# Designing a minibinder against dUTPase

The target was a vertebrate deoxyuridine 5'-triphosphate nucleotidohydrolase, or dUTPase, the enzyme that breaks down dUTP and so keeps uracil out of DNA. The site was a short helix with its neighbouring strands and loops.

Target sequence: IPVLKFAKLSEHATTPTRGSAKAAGYDLYSAYDYSISPMDKAIVKTDIQIAVPHGCYGRVAPRSGLAAKHFIDVGAGVVDEDYRGNVGVVLFNFGKETFEVKKGDRVAQLVCERICYPDLVQQEVNSKLSLLGRSN

Starting minibinder, 84 residues: SRELERLRREVDAMPEEGDGDSPEVARLILRIVRLALPFPPLLEEIERRFTEAADAPDSYRAYRKVAKESVEELPEAEAEAAAQ

Here is the predicted structure of the unmutated complex.
């Protein structure tokens, strides 16, 4: 069973939770208060450090309830396998009212997704003209 | 309206059961609300329906129902706006 390791970086952090045994992701919680004006953004700190399982990356995804009730979206949500910094959640407020985030609120979900790490190989451009060649 | 045609096909393909908290459902909700932005009375109604759906006992089925209603009503709002 793969393991998602985490550590709290401060007393303000809340342990990630899963709403059910089969939930796609772990809830991420805000460590601080934020006020996000309409059409603005905030980088919401979780004060959580994570280590996703080998062969995975972490995808930070929006919560349906925030999207439905407040038109809140999440931006730029890739946490690389080797990232050990404070996990931040970029929230965009596309609604018409100021959105208040309180310490301890669930602001996103973290989904661990399998990926591959291919080597990069340059090759020649494949062209029909190059395949025909030139004859004399 | 090609975006609306793609959305309708995606909504038609939604399984009868699912996870209302999935990232895919959150994305679907955001796409629908964005498409309704030019039509304020419809937008207000769609937002009310999604808000009620979020609190339903089976939020996935409720979201799916609102999504199906929305893809039927958005083309009508677009056509009405274009006919003025």
């Amino acid at each position: 069973i793969p393991v998602l390791k985490f550590a709290k970086l401060s007393e303000h952090a809340t342990t990630p939770t899963r709403g059910s045994a089969k939930a796609a992701g772990y809830d991420l919680y805000s460590a601080y208060d934020y006020s996000i004006s309409p059409m603005d953004k905030a980088i919401v700190k979780t004060d959580i450090q994570i280590a996703v399982p080998h062969g995975c990356y972490g995808r930070v995804a929006p919560r349906s309830g925030l999207a439905a009730k407040h038109f809140i979206d999440v931006g730029a949500g890739v946490v690389d396998e080797d990232y050990r910094g404070n996990v931040g959640v970029v929230l965009f407020n596309f609604g018409k009212e100021t959105f208040e985030v309180k310490k301890g609120d669930r602001v996103a979900q973290l989904v661990c997704e399998r990926i591959c790490y291919p080597d990069l190989v340059q090759q020649e451009v494949n062209s029909k003209l190059s395949l025909l060649g030139r004859s004399n | 309206s090609r975006e609306l045609e793609r959305l309708r096909r995606e909504v038609d393909a939604m399984p009868e059961e699912g996870d209302g908290d999935s990232p895919e459902v959150a994305r679907l909700i955001l796409r629908i609300v964005r498409l309704a932005l030019p039509f304020p009375p419809l937008l207000e109604e769609i937002e009310r329906r999604f808000t009620e759906a979020a609190d339903a006992p089976d939020s996935y089925r409720a979201y799916r129902k609102v999504a199906k209603e929305s893809v039927e009503e958005l083309p009508e709002a677009e056509a009405e706006a274009a006919a003025q």

Every structure and binding outcome here was computed, and none was tested experimentally.

At the start, the binder's second helix laid Pro23, Ala26, Ile29, Leu30 and Val33 across the site, mostly along target residues Ala61 to Asp73. The preceding loop made backbone hydrogen bonds to target Ser64 and Gln109, while the third helix met target Ala68 and Lys69. Each round edited the best design so far, which I'll call the parent sequence.

## The middle of the binder's second helix

Round one was I29T. Under this variant, the predicted interaction was strongly disfavoured. Binder Ile29 had rested against target Ala67 and Ala68, and with threonine the binder could not be placed reliably. Those alanines offer only methyl groups, so a shorter, more polar side chain probably covered them poorly. The parent sequence stayed.

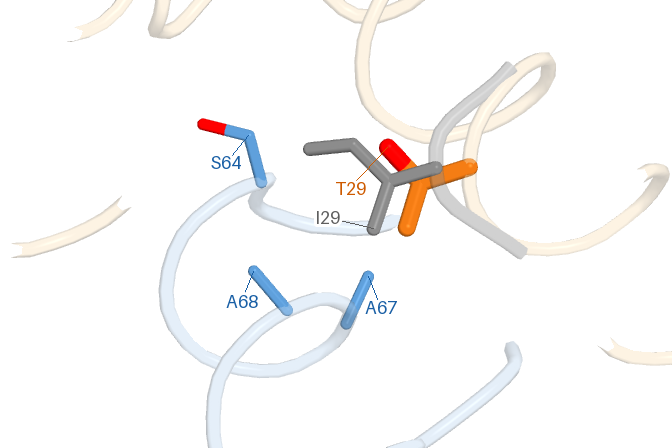
I29T beside target Ser64, Ala67 and Ala68, with the old side chain in gray, the new one in orange and target residues in blue. Dashes in these pictures mark polar contacts in a single prediction; the text counts only contacts that most of the models share.

Round two was A26G, and the computed call was that binding went sharply down. Binder Ala26 had nestled against target Pro62, Arg63 and Ser64, its backbone hydrogen bonding to that serine. The glycine variant gave no trustworthy complex and was dropped. Glycine lacks the methyl group and tends to loosen helices, and either could have mattered.

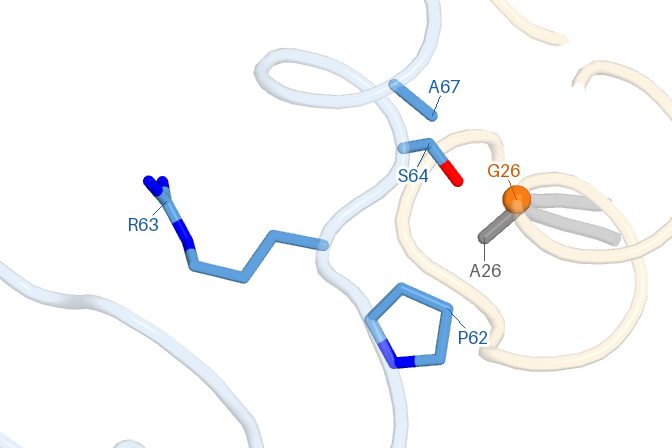
A26G with target Pro62, Arg63, Ser64 and Ala67.

Round three tried I29Y on the target: a probable impairment, and a large one. Where isoleucine had covered target Ala67 and Ala68, tyrosine left the binding mode uncertain. Taken with the threonine result, this suggested a need for a nonpolar side chain of a particular size. Binder Ile29 stayed.

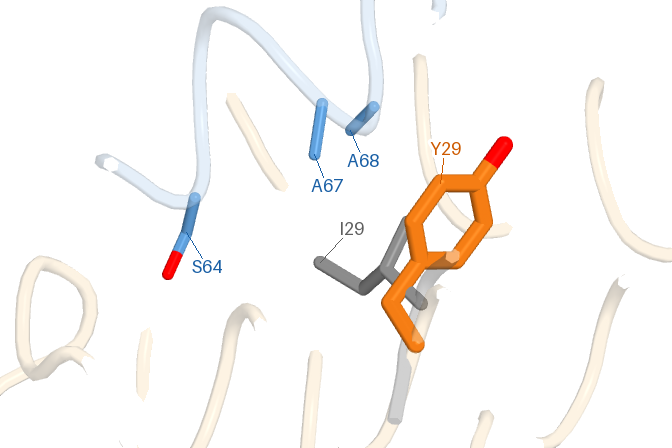
I29Y near target Ser64, Ala67 and Ala68.

Round four checked I29V/L37V in silico, and it looked like a downgrade. Binder Leu37 had only grazed target Phe71, whereas Ile29 had sat on the target's alanines. No dependable placement emerged. Valine is nonpolar but a carbon shorter than either, so lost reach was a plausible cause, though the edits could not be separated. Neither was kept.

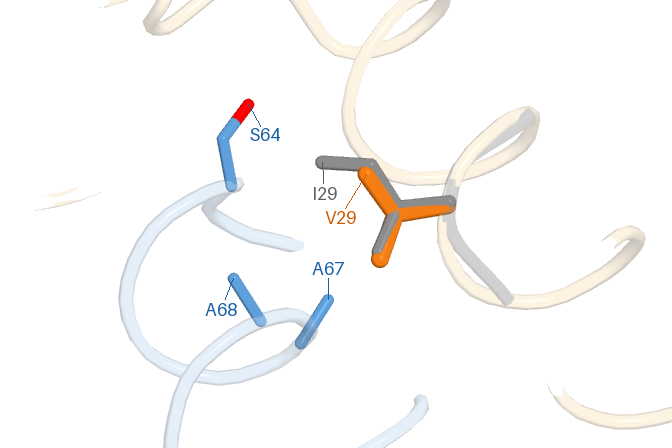
I29V alongside target Ser64, Ala67 and Ala68.

## The binder's loop and third helix

In round five, D21E/T51I was built from the parent sequence. It was predicted to be neither noticeably stronger nor weaker, and was not adopted. Binder Glu21 kept the backbone hydrogen bond to target Gln109, and Ile51 skimmed target Ala68 and Lys69 just as threonine had. The unchanged contacts fitted the flat outcome.

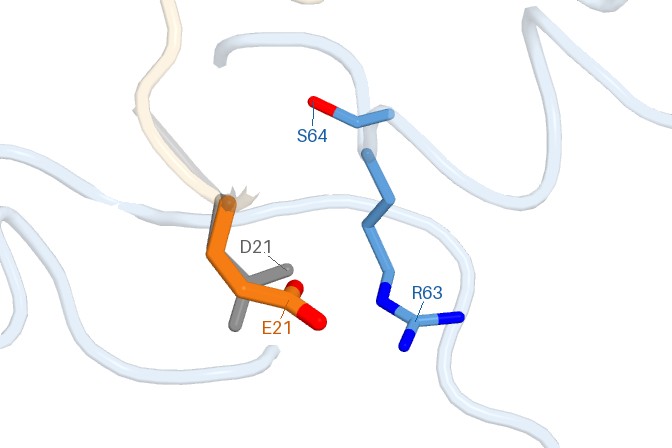
D21E next to target Arg63 and Ser64.

Round six brought D21E/E47R/T51I, and with these edits the modelled interaction was reinforced. Binder Glu47 had hardly reached target Ala68. Arginine lay against target Phe71, Gly95 and Lys96 and hydrogen bonded to the backbone of Phe94. Binder Ile51 now settled on target Lys69 and Phe71, while Glu21 kept its backbone bond. Elsewhere, binder Leu30 gained target Ile72, and binder Arg34 and Leu37 gained target Phe94, though binder Tyr63 lost target Ser64.

Only E47R separated this variant from round five, so it earned the credit, at least in this background. Arginine's long stem and hydrogen-donating tip probably suited a patch offering both nonpolar surface and a backbone carbonyl. All three edits entered the parent sequence.

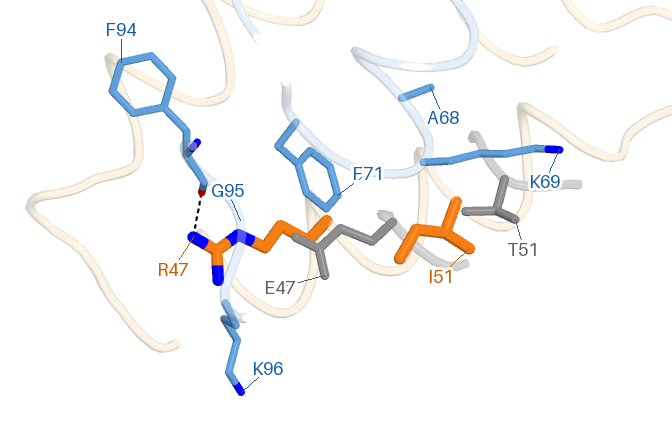
E47R/T51I among target Ala68, Lys69, Phe71, Phe94, Gly95 and Lys96.

## Around target Phe94 and Lys96

Round seven was E44Y, under which the predicted interaction was disfavoured. Binder Glu44 had formed a salt bridge with target Lys96, whereas tyrosine found no lasting partner. Binder Arg34 and Leu37 also let go of target Phe94, and binder Arg47 of target Gly95. The charge pair may have steadied this whole edge, and the glutamate stayed.

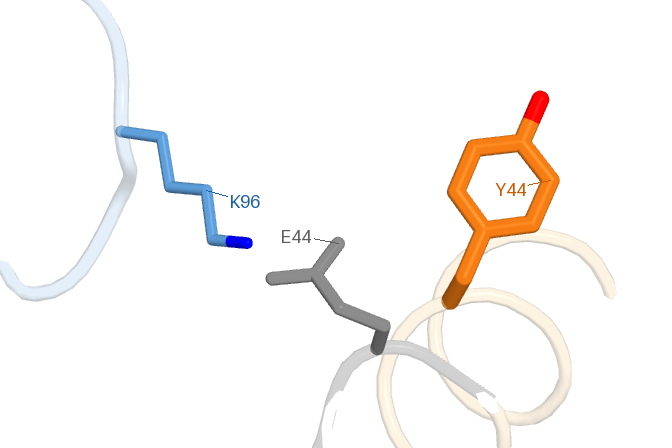
E44Y with target Lys96.

For round eight, L37F, the computed call was that binding went up. Leucine had touched target Phe94, and phenylalanine kept that contact while reaching target Met39. A broader aromatic surface probably suited these neighbours, since such rings pair well with both methionine and other rings. L37F was carried forward.

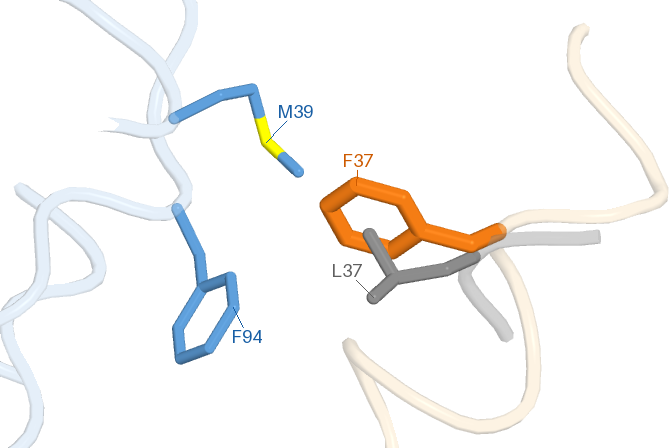
L37F beside target Met39 and Phe94.

## The central patch and the binder's fourth helix

Round nine tried E21Y/A26E/L30R on the target: probably a severe impairment. Binder Glu21 had bonded through its backbone to target Gln109, Ala26 had fitted against target Pro62 to Ser64, and Leu30 had covered target Pro62, Ala67 and Phe71 to Asp73. The variant had no convincing docked arrangement and was discarded. Long, charged side chains in closely packed positions were a likely cause, though no edit was isolated.

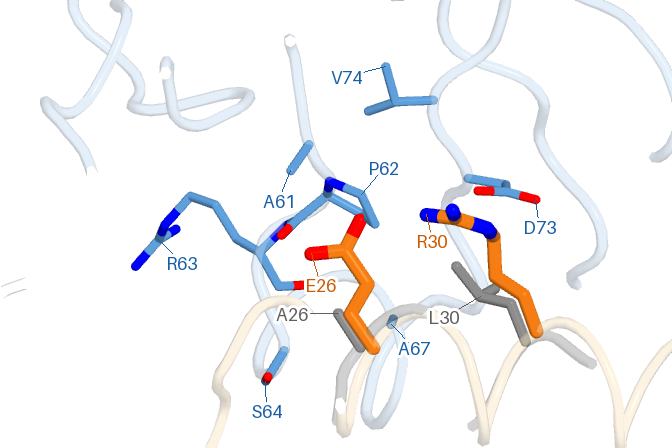
A26E/L30R laid onto the earlier design's pose, with target Pro62, Arg63, Ser64, Ala67 and Asp73.

Round ten checked P75A in silico, and it looked like a step down. Neither proline nor alanine at this position in the binder's fourth helix made a persistent target contact, so the contacts did not explain the result. The proline remained.

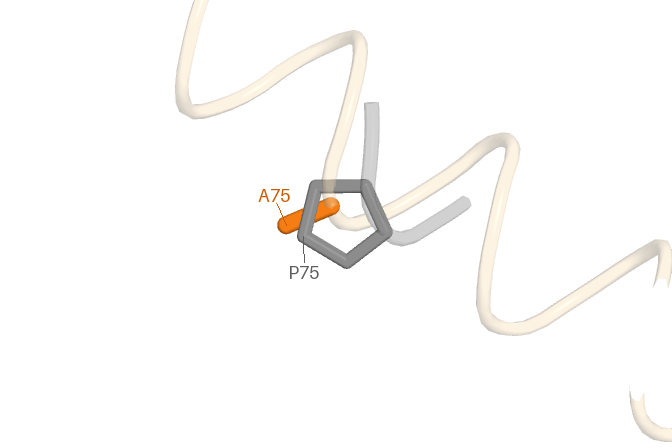
P75A, with no target residue close enough to draw.

In round eleven, E24K/A26V was built from the parent sequence and was predicted to be much the weaker binder. Binder Glu24 had made a salt bridge with target Arg59, which lysine would be expected to repel. Valine, bulkier and less suited to helices than alanine, may have crowded target Pro62 to Ser64. With the complex unresolved, either edit could have been responsible, and both were dropped.

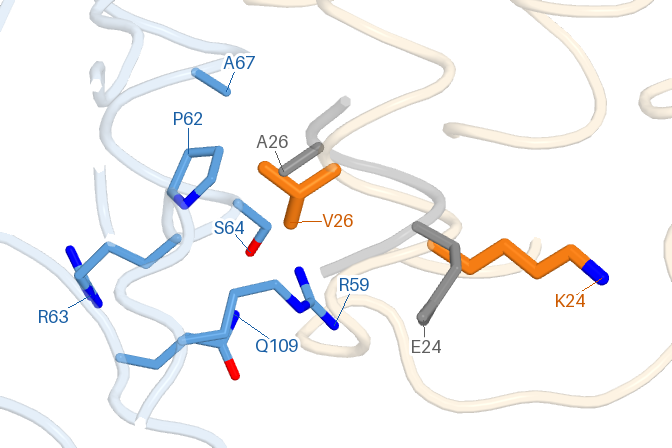
E24K/A26V near target Arg59, Pro62, Arg63 and Ser64.

Round twelve brought F37M/Y63H, and the modelled interaction was badly undermined. Binder Phe37 had leaned on target Met39 and Phe94, and binder Tyr63 on target Ala68. The variant's placement was unreliable. Replacing both large rings may have loosened separate patches at once, but their shares were unknown. The parent sequence stood.

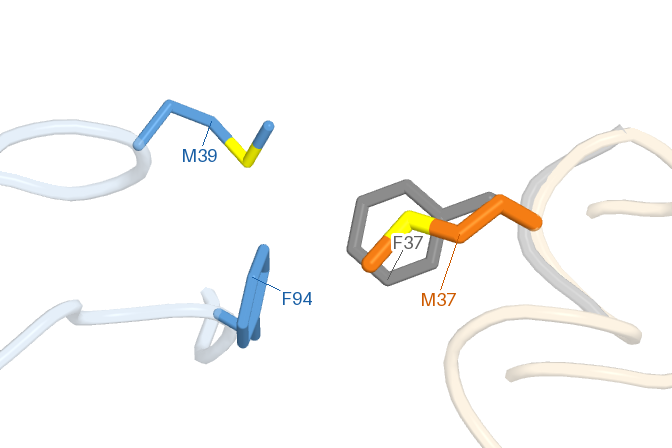
F37M with target Met39 and Phe94.

## Around target Ser64 and Phe71

Round thirteen was S22H/L30I. Under this variant, the predicted interaction was disfavoured. Binder Ser22 had made a backbone hydrogen bond to target Ser64, while histidine merely brushed target Ala24, Ser64 and Gln109. Binder Ile30 kept most of leucine's partners but lost target Pro62. Either loss might have outweighed the new contacts of binder Pro23 with target Val111 and binder Tyr63 with target Ser64. Neither edit advanced.

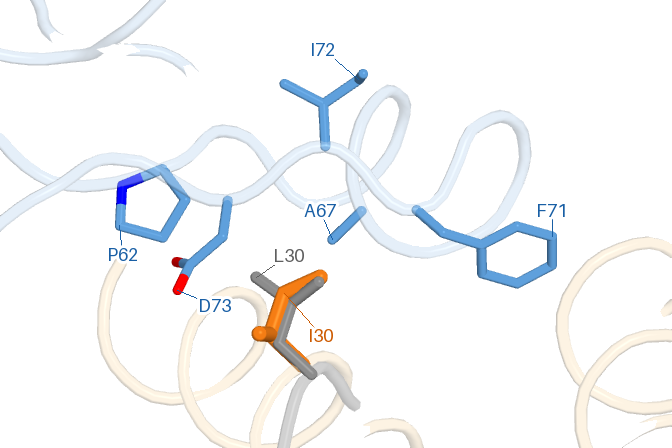
L30I among target Pro62, Ala67, Phe71, Ile72 and Asp73.

For round fourteen, E21N/L30F, the computed call was that binding fell steeply. Binder Asn21 kept the backbone bond to target Gln109 and added a hydrogen bond to the backbone of target Ser64. Binder Phe30 traded target Pro62 for Phe94, and binder Arg47 lost target Lys96. Leucine's shape may have fitted better, since both isoleucine and phenylalanine missed the proline, but these contacts did not fully explain so large a drop. The pair was set aside.

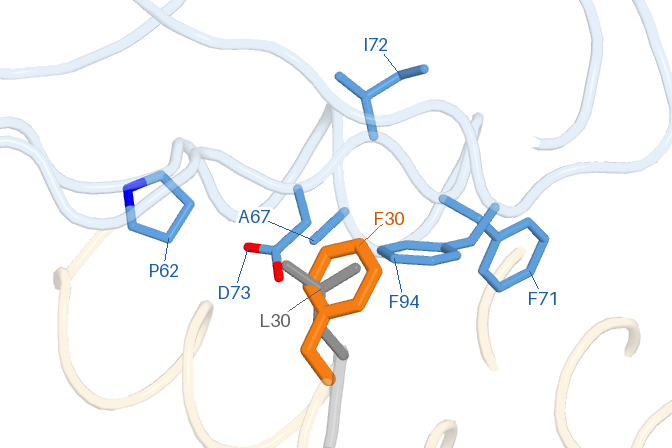
L30F with target Pro62, Ala67, Phe71, Ile72, Asp73 and Phe94.

Round fifteen tried D19E/A67M on the target: a probable improvement. Neither binder position touched the target consistently, before or after. However, binder Glu21 now lay against target Arg63 and Ser64 and hydrogen bonded to that serine's backbone, giving up its own backbone bond to target Gln109. The benefit may have been indirect, through a resettled loop, and could not be assigned to either edit. Both joined the parent sequence.

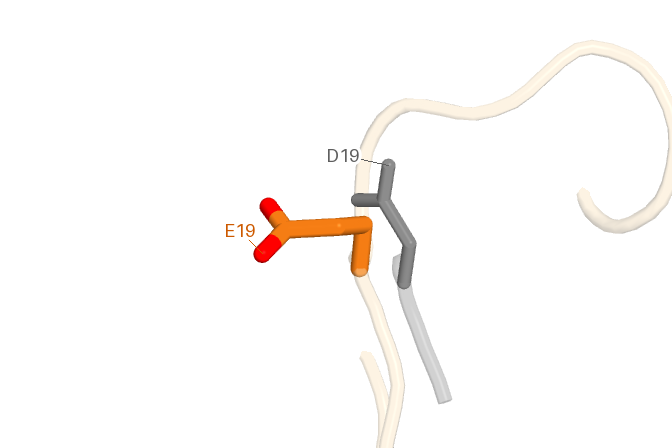
D19E, with no target residue near enough to be shown.

Round sixteen checked E21D/S22D/R47L in silico, and it looked like a major downgrade. Binder Glu21 had hydrogen bonded to target Ser64, Gly65 and Gln109, binder Ser22 to target Ser64, and binder Arg47 to the backbone of target Phe94. No credible complex emerged. Leucine's side chain cannot donate arginine's hydrogen bond, and adjacent aspartates may have disturbed the loop, but the effects were inseparable. None was kept.

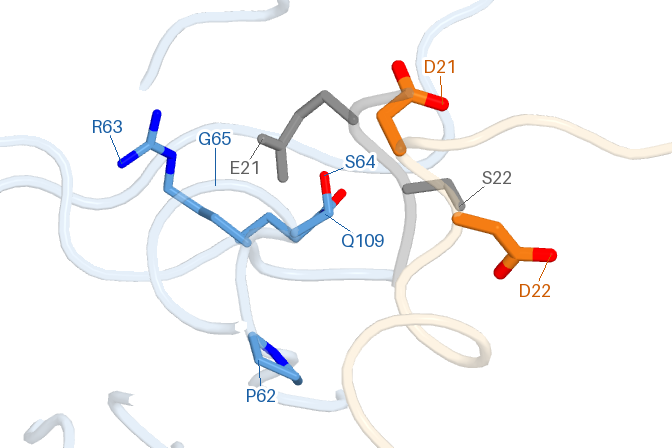
E21D/S22D beside target Pro62, Arg63, Ser64, Gly65 and Gln109.

## The whole interface

The best design came from round fifteen. It carried D19E/D21E/L37F/E47R/T51I/A67M and was predicted to bind far better than the start.

Final sequence: SRELERLRREVDAMPEEGEGESPEVARLILRIVRLAFPFPPLLEEIRRRFIEAADAPDSYRAYRKVMKESVEELPEAEAEAAAQ

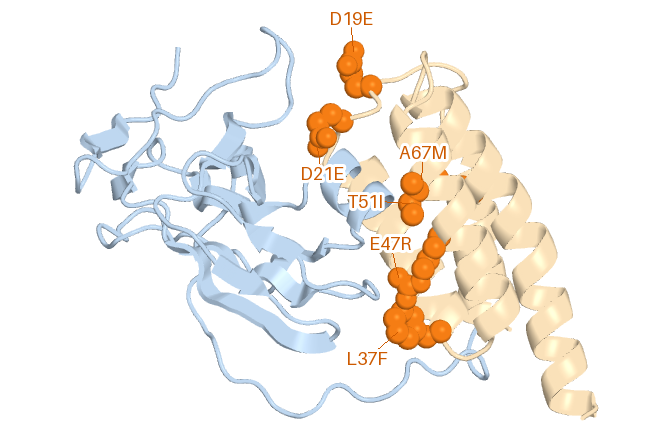
The final complex, with the target in pale blue, the binder in pale orange and side chains that differ from the start as orange spheres.

So what did this target want? At the centre, the predictions favoured closely fitted nonpolar side chains: a small binder Ala26 against target Pro62 to Ser64, Ile29 over the target's alanines, and Leu30 spanning target Pro62 and Phe71. Binder Pro23 and Val33 flanked these but were never varied. Next to them, the favoured loop, from binder Gly20 to Ser22, supplied hydrogen bonds around target Ser64.

At the edge, the predictions favoured an aromatic binder Phe37 against target Met39 and Phe94, an acidic Glu44 facing target Lys96, and a long, hydrogen-donating Arg47 reaching the backbone of target Phe94. They argued against giving up salt bridges, and against variants that shrank, enlarged, reshaped or charged the side chains at binder positions 26, 29 and 30.